The target is a bacterial (S)-ureidoglycine aminohydrolase cupin domain-containing protein.

Target sequence: MIRSFDAWEPVLRHTLASPDKNRSGEVTTAVEALATEGDMEVGVWEHSVGVSTEVEVEEVFFVLSGRGTVTCDSGGRIDLAPGVVGLLPMGAQTTWTVTEPLRKVWITLS

Starting nanobody, numbered sequentially along the chain: QVQLVESGGGLVRTGGSLRLSCAASGSTSRLGAMKWYRQAPGLQREWIATIATDGEPSYASSVEGRFTGSRENEETVYLYLNNLEPEDTAVYYCEVLNLDERRRYWGQGTQVTVSS

Predicted structure:
């Protein structure tokens, strides 16, 4: 059965990013899982203005709104803007530098 | 951090039933779907069921109609294994993504053995 959801509709509840990830100290993030299909999980994520770090899972994302960059310790840079599709490999150590509040759709497989 | 513990495995005859459970503990505030996999010796791990955050289950075709998943709460899911066959013999694992940490956690697994 085919299904859809509106990636803009959820109003996400932000929490302060943990101290070990929160480079600029004021970053808040929010996340919600919206759908599953088999071992695929789909959701939305938001990141306030500021700098954070992550250790990633395997992911494809699509930026809905916001601006910034994400860089990886092993190399590479994605300039974030609406319409950008990004690919994150498992274990990537990333730094997210967000200059306009970011919202993305994410898709991950186990 | 999250810890997952599966339980409920055992030895059962063909046609028998078992109930598996998976319990999460630790930093469990933002867990995604809880998923069941199994792995027989020498084979790749096989996805068999997903229990979404709202409790809606879905199944691989290999087990649909025989296995039933349910979610008691954000931290606990069950998998009811019915009409078991020797081909269902495997270690059964649960897995969850911690959405805040961006990290997958796996349990140690529970052995299911189906004898003819």
């Amino acid at each position: 059965m085919i299904r859809s959801f509106d990636a803009w509709e959820p109003v996400l509840r932000h929490t302060l990013a943990s101290p070990d990830k929160n480079r600029s100290g004021e970053v808040t993030t929010a996340v919600e899982a919206l759908a599953t299909e088999g071992d695929m999980e789909v959701g939305v994520w938001e990141h306030s203005v500021g700098v954070s770090t992550e250790v990633e899972v395997e992911e494809v994302f699509f930026v809905l709104s916001g601006r910034g960059t994400v860089t990886c310790d092993s190399g590479g840079r994605i300039d974030l803007a609406p319409g950008v599709v990004g690919l994150l490999p498992m274990g990537a150590q990333t730094t997210w530098t967000v200059t306009e509040p970011l919202r993305k759709v994410w898709i991950t497989l186990s | 951090q999250v810890q997952l513990v599966e339980s409920g495995g055992g030895l059962v005859r063909t046609g028998g039933s078992l109930r598996l459970s998976c319990a999460a503990s630790g930093s469990t505030s933002r867990l995604g779907a809880m998923k069941w996999y199994r792995q027989a010796p020498g084979l790749q791990r096989e996805w068999i069921a997903t229990i979404a955050t709202d409790g809606e289950p879905s199944y691989a075709s290999s087990v649909e109609g025989r296995f039933t998943g349910s979610r008691e709460n954000e931290e606990t899911v069950y998998l009811y294994l019915n009409n078991l066959e020797p081909e269902d013999t495997a270690v059964y694992y649960c897995e969850v993504l911690n959405l805040d940490e961006r990290r997958r956690y796996w349990g140690q697994g529970t052995q299911v053995t189906v004898s003819s």

Every structure and outcome here is computed, and none comes from measurement.

## Candidate 1

What does E56W+S58N, in the binder's CDR2, do to the starting design?

Prediction: The modelled interface improves, and this design becomes the incumbent. Binder E56 has no stable contact, whereas W56 lies against target R3, a common pairing of aromatic ring and arginine. Binder S58 only grazes target G38; the longer N58 hydrogen-bonds to target T36 and the G38 backbone and rests against E37. Either mutation could supply the gain.

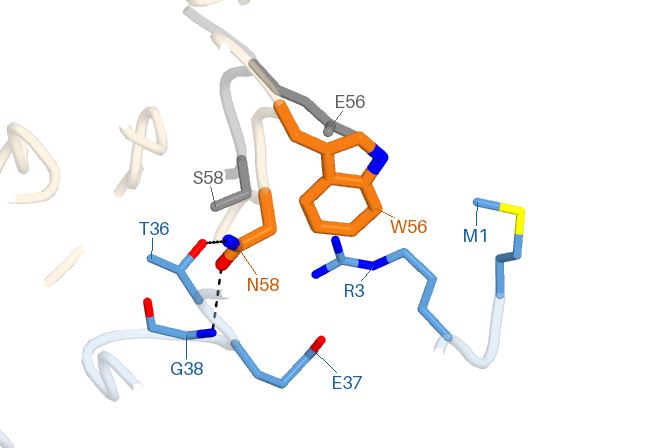
E56W+S58N near target R3, T36, E37 and G38, with old side chains gray, new ones orange and target residues blue. These views use one predicted model apiece and draw its polar contacts as dashes; some don't hold up in repeat predictions, and the text doesn't count them.

## Candidate 2

How does R104Y, in CDR3, compare with the incumbent?

Prediction: Predicted affinity is lower, so R104 stays. The arginine hydrogen-bonds to target T108, S110 and the L109 backbone. Tyrosine gives up these bonds and packs against target V57, M90 and S110. In this setting, the added nonpolar contact apparently does not repay the polar loss.

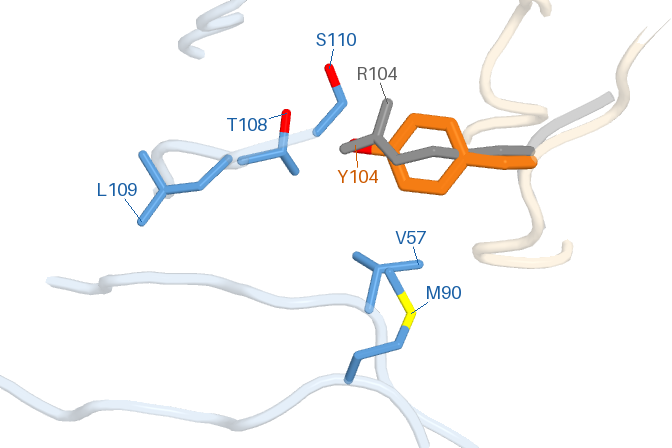
R104Y with target V57, M90, T108, L109 and S110.

## Candidate 3

What follows when A52G removes a methyl group from CDR2?

Prediction: The mutation is predicted to strengthen binding and is carried forward. Alanine and glycine both just brush target T36. Nearby, binder N58 gains packing against target G38, but binder K35 stops packing against target D39, and binder E95 and R104 lose hydrogen bonds to target S110 and T108, respectively. Glycine may let the loop settle differently, though the contacts do not clearly explain the gain.

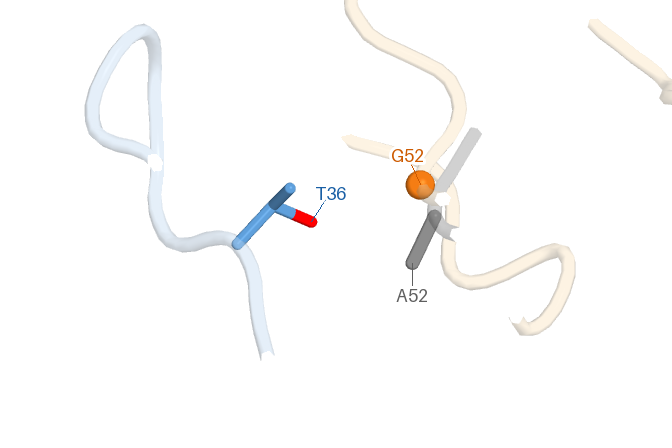
A52G beside target T36.

## Candidate 4

What is the effect of L97Y+R102Q in CDR3?

Prediction: This is a far poorer predicted binder, and it is set aside. In the incumbent, binder L97 lightly touches target V57 and T108, while binder R102 lies against target E54 and forms salt bridges with target E56 and E59. The variant cannot be placed reliably, so its contacts are unknown. Losing the positive charge at this acidic patch is a plausible cause, as is the bulk of tyrosine.

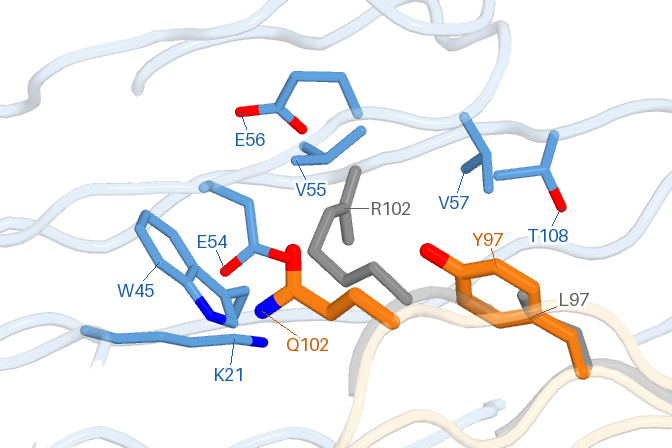
L97Y+R102Q overlaid on the incumbent's pose, near target E54, E56, V57 and T108.

## Candidate 5

How does the binder fare with K35N+T50Q+W56Y+R102I?

Prediction: Predicted affinity is much lower, and the incumbent stands. Binder K35 normally hydrogen-bonds to target S110 and the D39 backbone, T50 rests on target T36, and W56 covers target M1 and R3. No dependable binding arrangement emerges for the variant. Asparagine may be too short to replace lysine, and isoleucine cannot make the salt bridges of R102, but these effects cannot be separated.

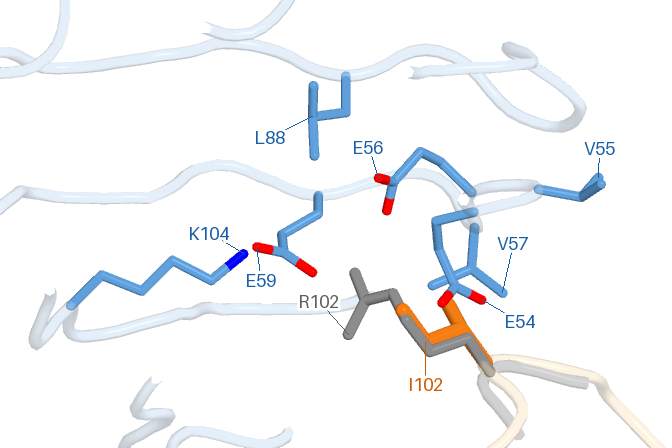
R102I overlaid on the incumbent's pose, near target E54, E56, E59 and K104.

## Candidate 6

What happens when G52F+W56F puts phenylalanines into CDR2?

Prediction: The pair is predicted to be very harmful and is dropped. Binder G52 sits close to target T36, and W56 against target M1 and R3; where the new rings would sit is uncertain. A large side chain at 52 may crowd the target, while the smaller ring at 56 offers less packing surface.

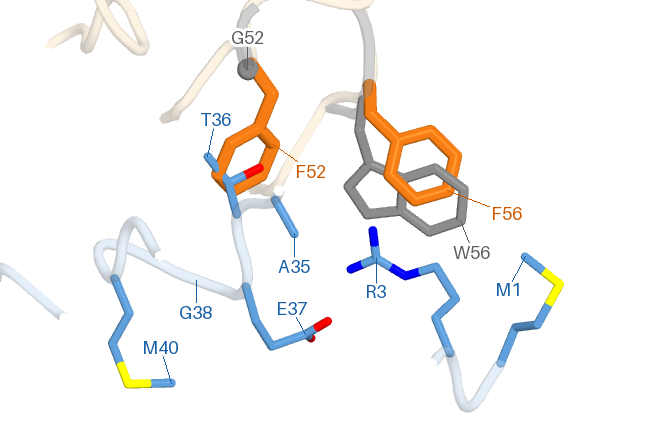
G52F+W56F overlaid on the incumbent's pose, near target M1, R3, T36 and E37.

## Candidate 7

Where does A33H+T53K+L97Q+R104M leave the design?

Prediction: The modelled interface deteriorates sharply, and nothing is kept. Binder A33 bonds through its backbone to target E41. The other contacts are light: T53 with target A33 and E41, L97 with target V57 and T108, and R104, since A52G, with target M90, L109 and S110. Histidine might obstruct the backbone's approach to target E41, but without a trustworthy placement this is conjecture.

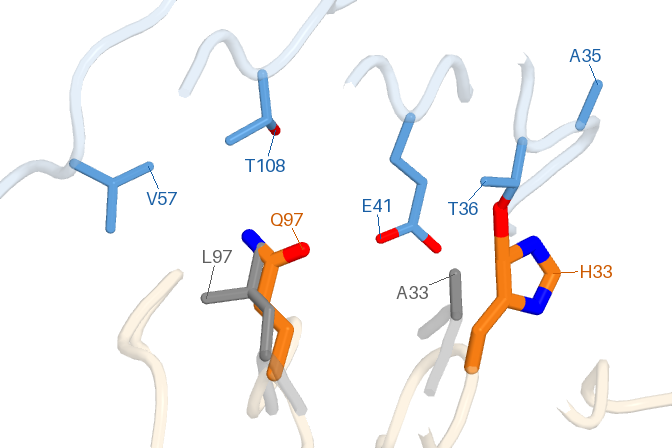
A33H+L97Q with target T36, E41, V57 and T108.

## Candidate 8

What comes of exchanging charges for amides with K35N+E101Q?

Prediction: The exchange is predicted to weaken binding greatly and is discarded. The variant's position on the target is unresolved. Binder E101 bonds to target K21 through its backbone, which glutamine could also do. Suspicion therefore falls more on shortening binder K35, which reaches target D39 and S110, although K35N is not tested alone.

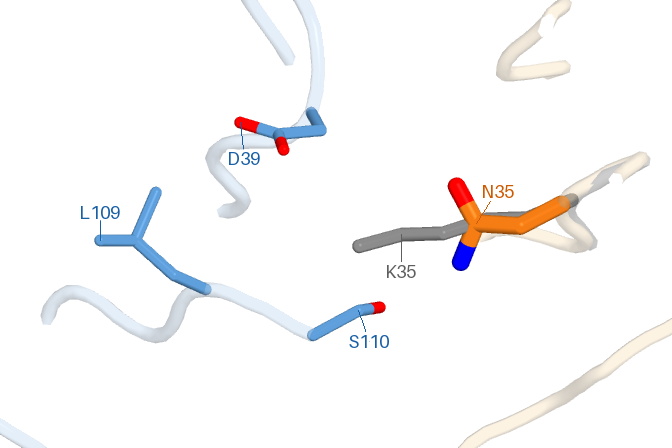
K35N overlaid on the incumbent's pose, near target D39, L109 and S110.

## Candidate 9

What does S29Y do in CDR1?

Prediction: Predicted affinity is about the same, and the incumbent stays. Binder S29 has no lasting contact, and tyrosine only skims target T15. Neighbouring binder R30 gains packing against target V31, with no evident net benefit. Position 29 seems peripheral enough to accept a large ring.

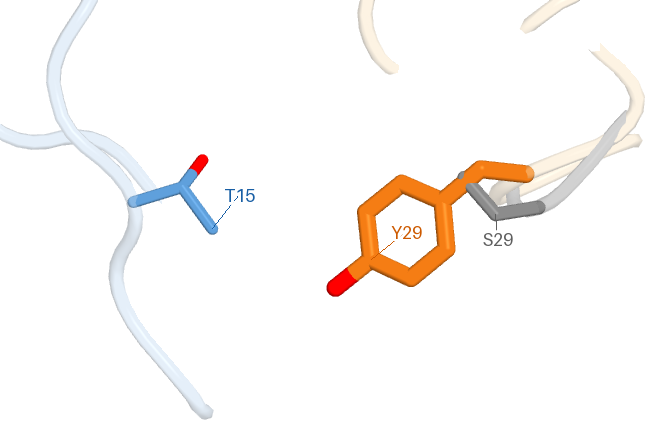
S29Y beside target T15.

## Candidate 10

How does G52K+T53V+N58D+R102G compare?

Prediction: It is a much poorer predicted binder and is not retained. The binder shifts on the target. K52 gains a salt bridge to target E37 and a bond to the target T36 backbone, and binder R30 pairs with target E32. However, D58 loses the bond to target T36 and brings negative charge near target E37, V53 makes no stable contact, and G102 gives up the salt bridges to target E56 and E59.

The bonds from binder A33 to target E41 and from binder K35 to target S110 also disappear. The new charge pairs seem unable to offset such widespread losses.

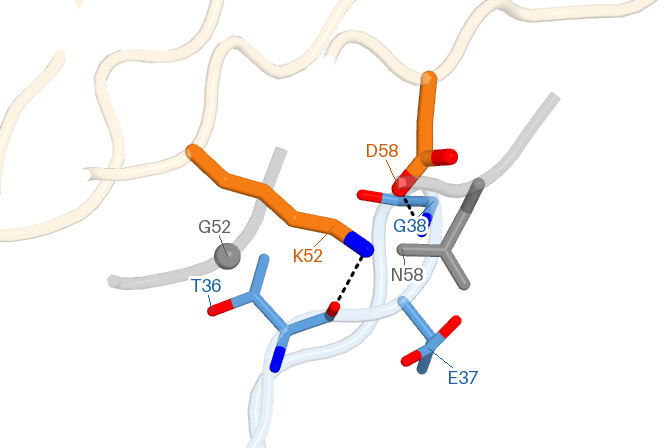
G52K+N58D with target T36, E37 and G38.

## Candidate 11

What follows from shortening a CDR3 acid with E95D?

Prediction: The mutation is predicted to be harmful, so E95 remains. Glutamate just reaches target S110, whereas aspartate has no persistent target contact. Binder L97 gains packing against target V57, and W56 loses it against target M1. These small changes explain the result poorly, but with the charge preserved, side-chain length appears to matter.

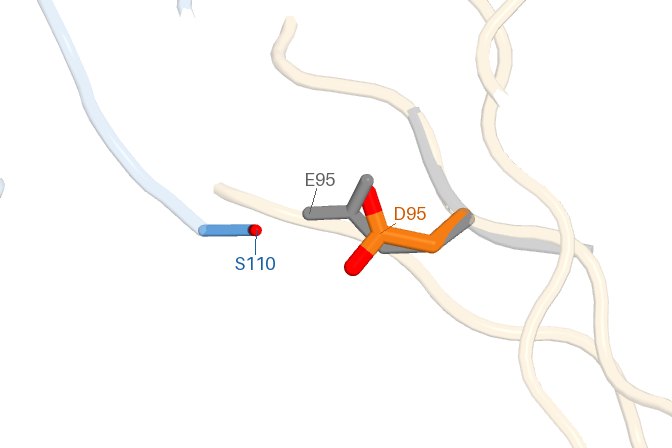
E95D beside target S110.

## Candidate 12

What is the result of N58D+L99H+D100N+R104G?

Prediction: Predicted affinity is far lower, leaving the incumbent in place. Binder L99 ordinarily nestles against target V31 and W106, and N58 bonds to target T36 and G38, while binder D100 and R104 make only glancing contacts. The new contacts cannot be assigned. Polar histidine may suit the hydrophobic patch less well, and D58 may again be repelled by target E37.

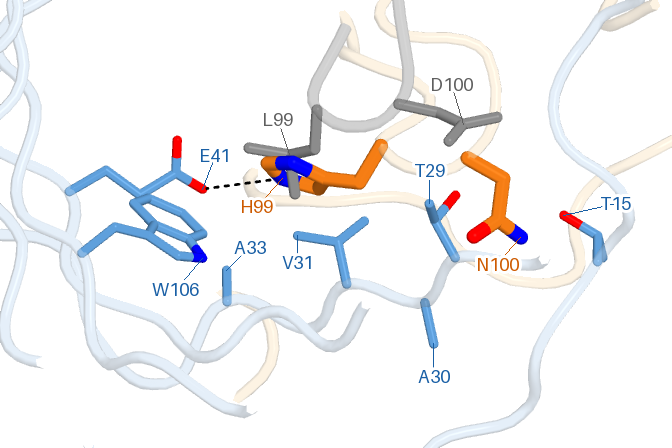
L99H+D100N with target V31, A33, E41 and W106.

## Candidate 13

How does the interface respond to K35Y+R104Q?

Prediction: The modelled interface deteriorates severely, and both mutations are dropped. No reliable complex is obtained. Binder R104 only grazes the target in the incumbent, so the likelier cause lies at 35, where a rigid ring may be unable to reproduce lysine's bonds to target D39 and S110.

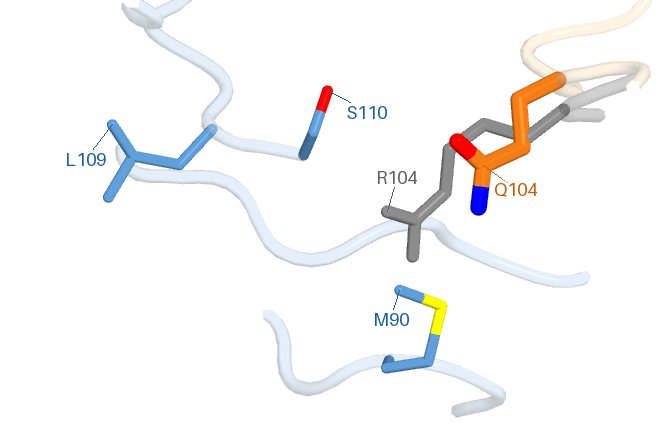
R104Q overlaid on the incumbent's pose, near target M90, L109 and S110.

## Candidate 14

What about valine at the same positions, K35V+R104V?

Prediction: This pair is predicted to weaken binding greatly and is set aside. Its placement is also uncertain. Valine's side chain cannot hydrogen-bond to target D39 or S110 as binder K35 does. Every replacement of K35 so far fares badly, suggesting a need for its reach and charge, although each comes with other mutations.

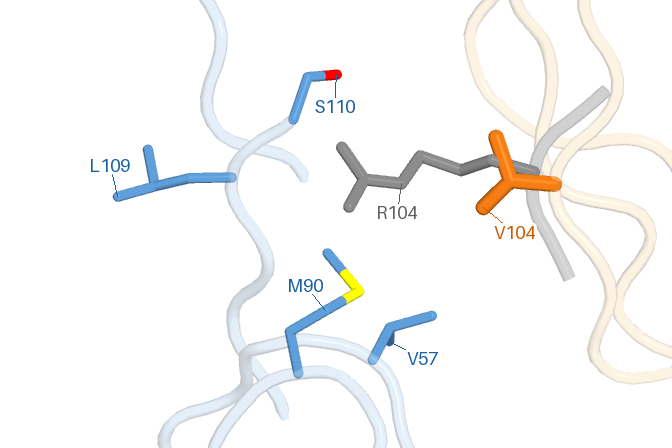
R104V overlaid on the incumbent's pose, near target V57, M90, L109 and S110.

## Candidate 15

What does R30W+G32R+W56S+R102V do?

Prediction: The combination is predicted to be very harmful, and the incumbent holds. Beforehand, binder R30 bonds to the target R13 backbone and G32 lies just within reach of target E41; afterwards, no convincing arrangement is found. Arginine may not fit at 32, serine lacks the ring that covers target M1 and R3, and valine offers the acidic patch no charge. Any of these could contribute.

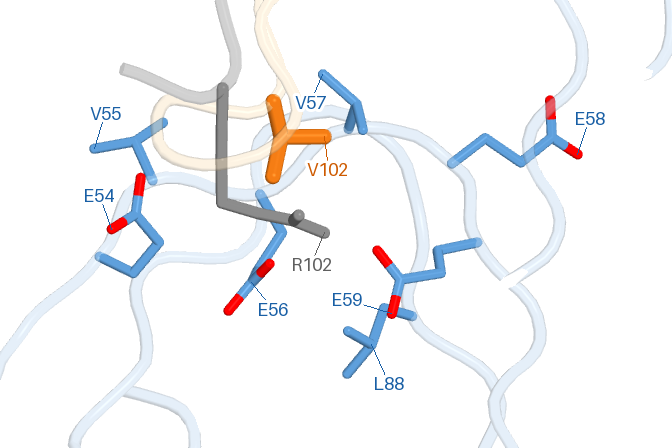
R102V overlaid on the incumbent's pose, near target E54, E56, E58 and E59.

## Candidate 16

How does G32A+A33T+T53S+R102K fare?

Prediction: Predicted affinity is much lower, so none is adopted. Binder G32, A33 and T53 all border target E41, where even a little added bulk might disturb the backbone bond. Lysine keeps the charge at 102 but lacks arginine's broad guanidinium group for engaging target E56 and E59. With no reliable structure for the variant, the cause stays open.

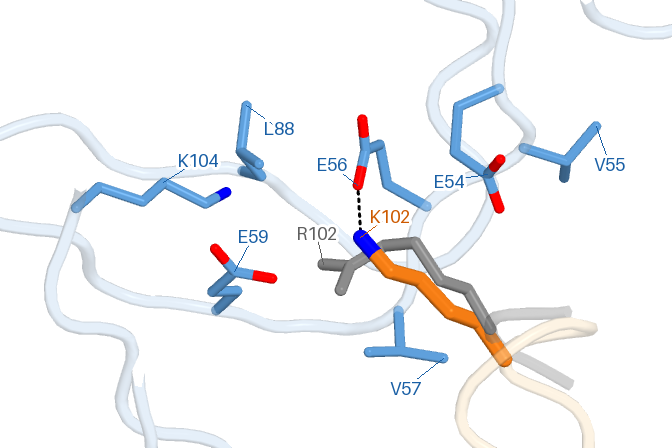
R102K with target E54, E56, E59 and K104.

## Candidate 17

What is the effect of S29Y+R30K+D100I+R104Y?

Prediction: Predicted affinity is higher, and all four mutations are kept. Binder position 30 trades its bond to the target R13 backbone for one to the target V31 backbone, plus a salt bridge with target E32. Where D100 only brushes target K21 and V31, I100 packs against that valine and bonds through its backbone to the lysine. Y104 settles against target V57 and M90, while Y29 has no steady partner.

Earlier, S29Y alone is neutral and R104Y alone is harmful, which points toward K30 or I100 without isolating either. Tyrosine may also cost less now, since R104 has already lost its hydrogen bonds in the incumbent.

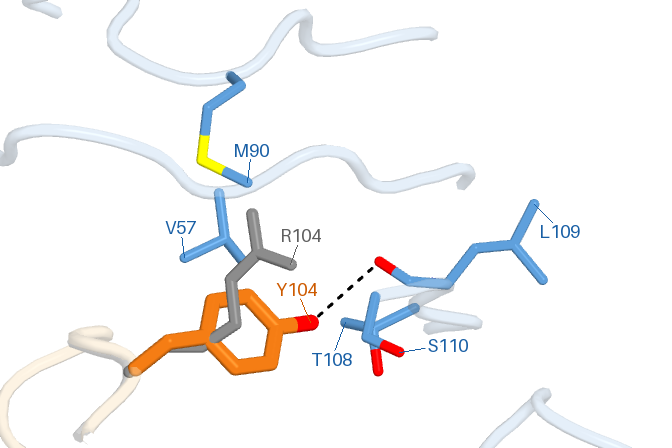
R104Y with target V57, M90, T108, L109 and S110.

## What the predictions favor

Candidate 17 is the best design overall and a far better predicted binder than the start. It carries S29Y+R30K+A52G+E56W+S58N+D100I+R104Y, and its interface is modelled with confidence.

Final sequence: QVQLVESGGGLVRTGGSLRLSCAASGSTYKLGAMKWYRQAPGLQREWIATIGTDGWPNYASSVEGRFTGSRENEETVYLYLNNLEPEDTAVYYCEVLNLIERRYYWGQGTQVTVSS

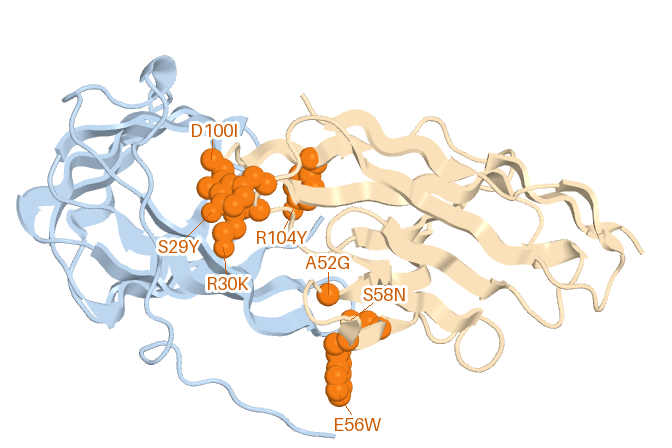
The final complex, with the target pale blue, the binder pale orange and side chains that differ from the start as orange spheres.

The predictions favor positive charge opposite the target's acids: binder R102 at target E56 and E59, despite nearby target K104, and binder K30 at target E32. They also favor hydrogen-bonding side chains, with binder T50 and N58 along target T36 to G38, K35 reaching target D39 and S110, and framework Y37 at target S110. Small binder A33 offers its backbone to target E41, and the backbone of binder I100 and E101 meets target K21.

Nonpolar and aromatic side chains complete the modelled interface: binder L99 against target V31 and W106, I100 against target V31, W56 against target R3, and framework W47 over target G38 and D39. Glycine is preferred to alanine at binder position 52, whereas the value of Y104 remains uncertain.

The predictions argue against shortening binder E95. More tentatively, because the evidence comes from combined mutations, they disfavor replacing binder K35 or R102, placing an acid at 58, making 99 polar, or adding bulk at 32, 33 or 52.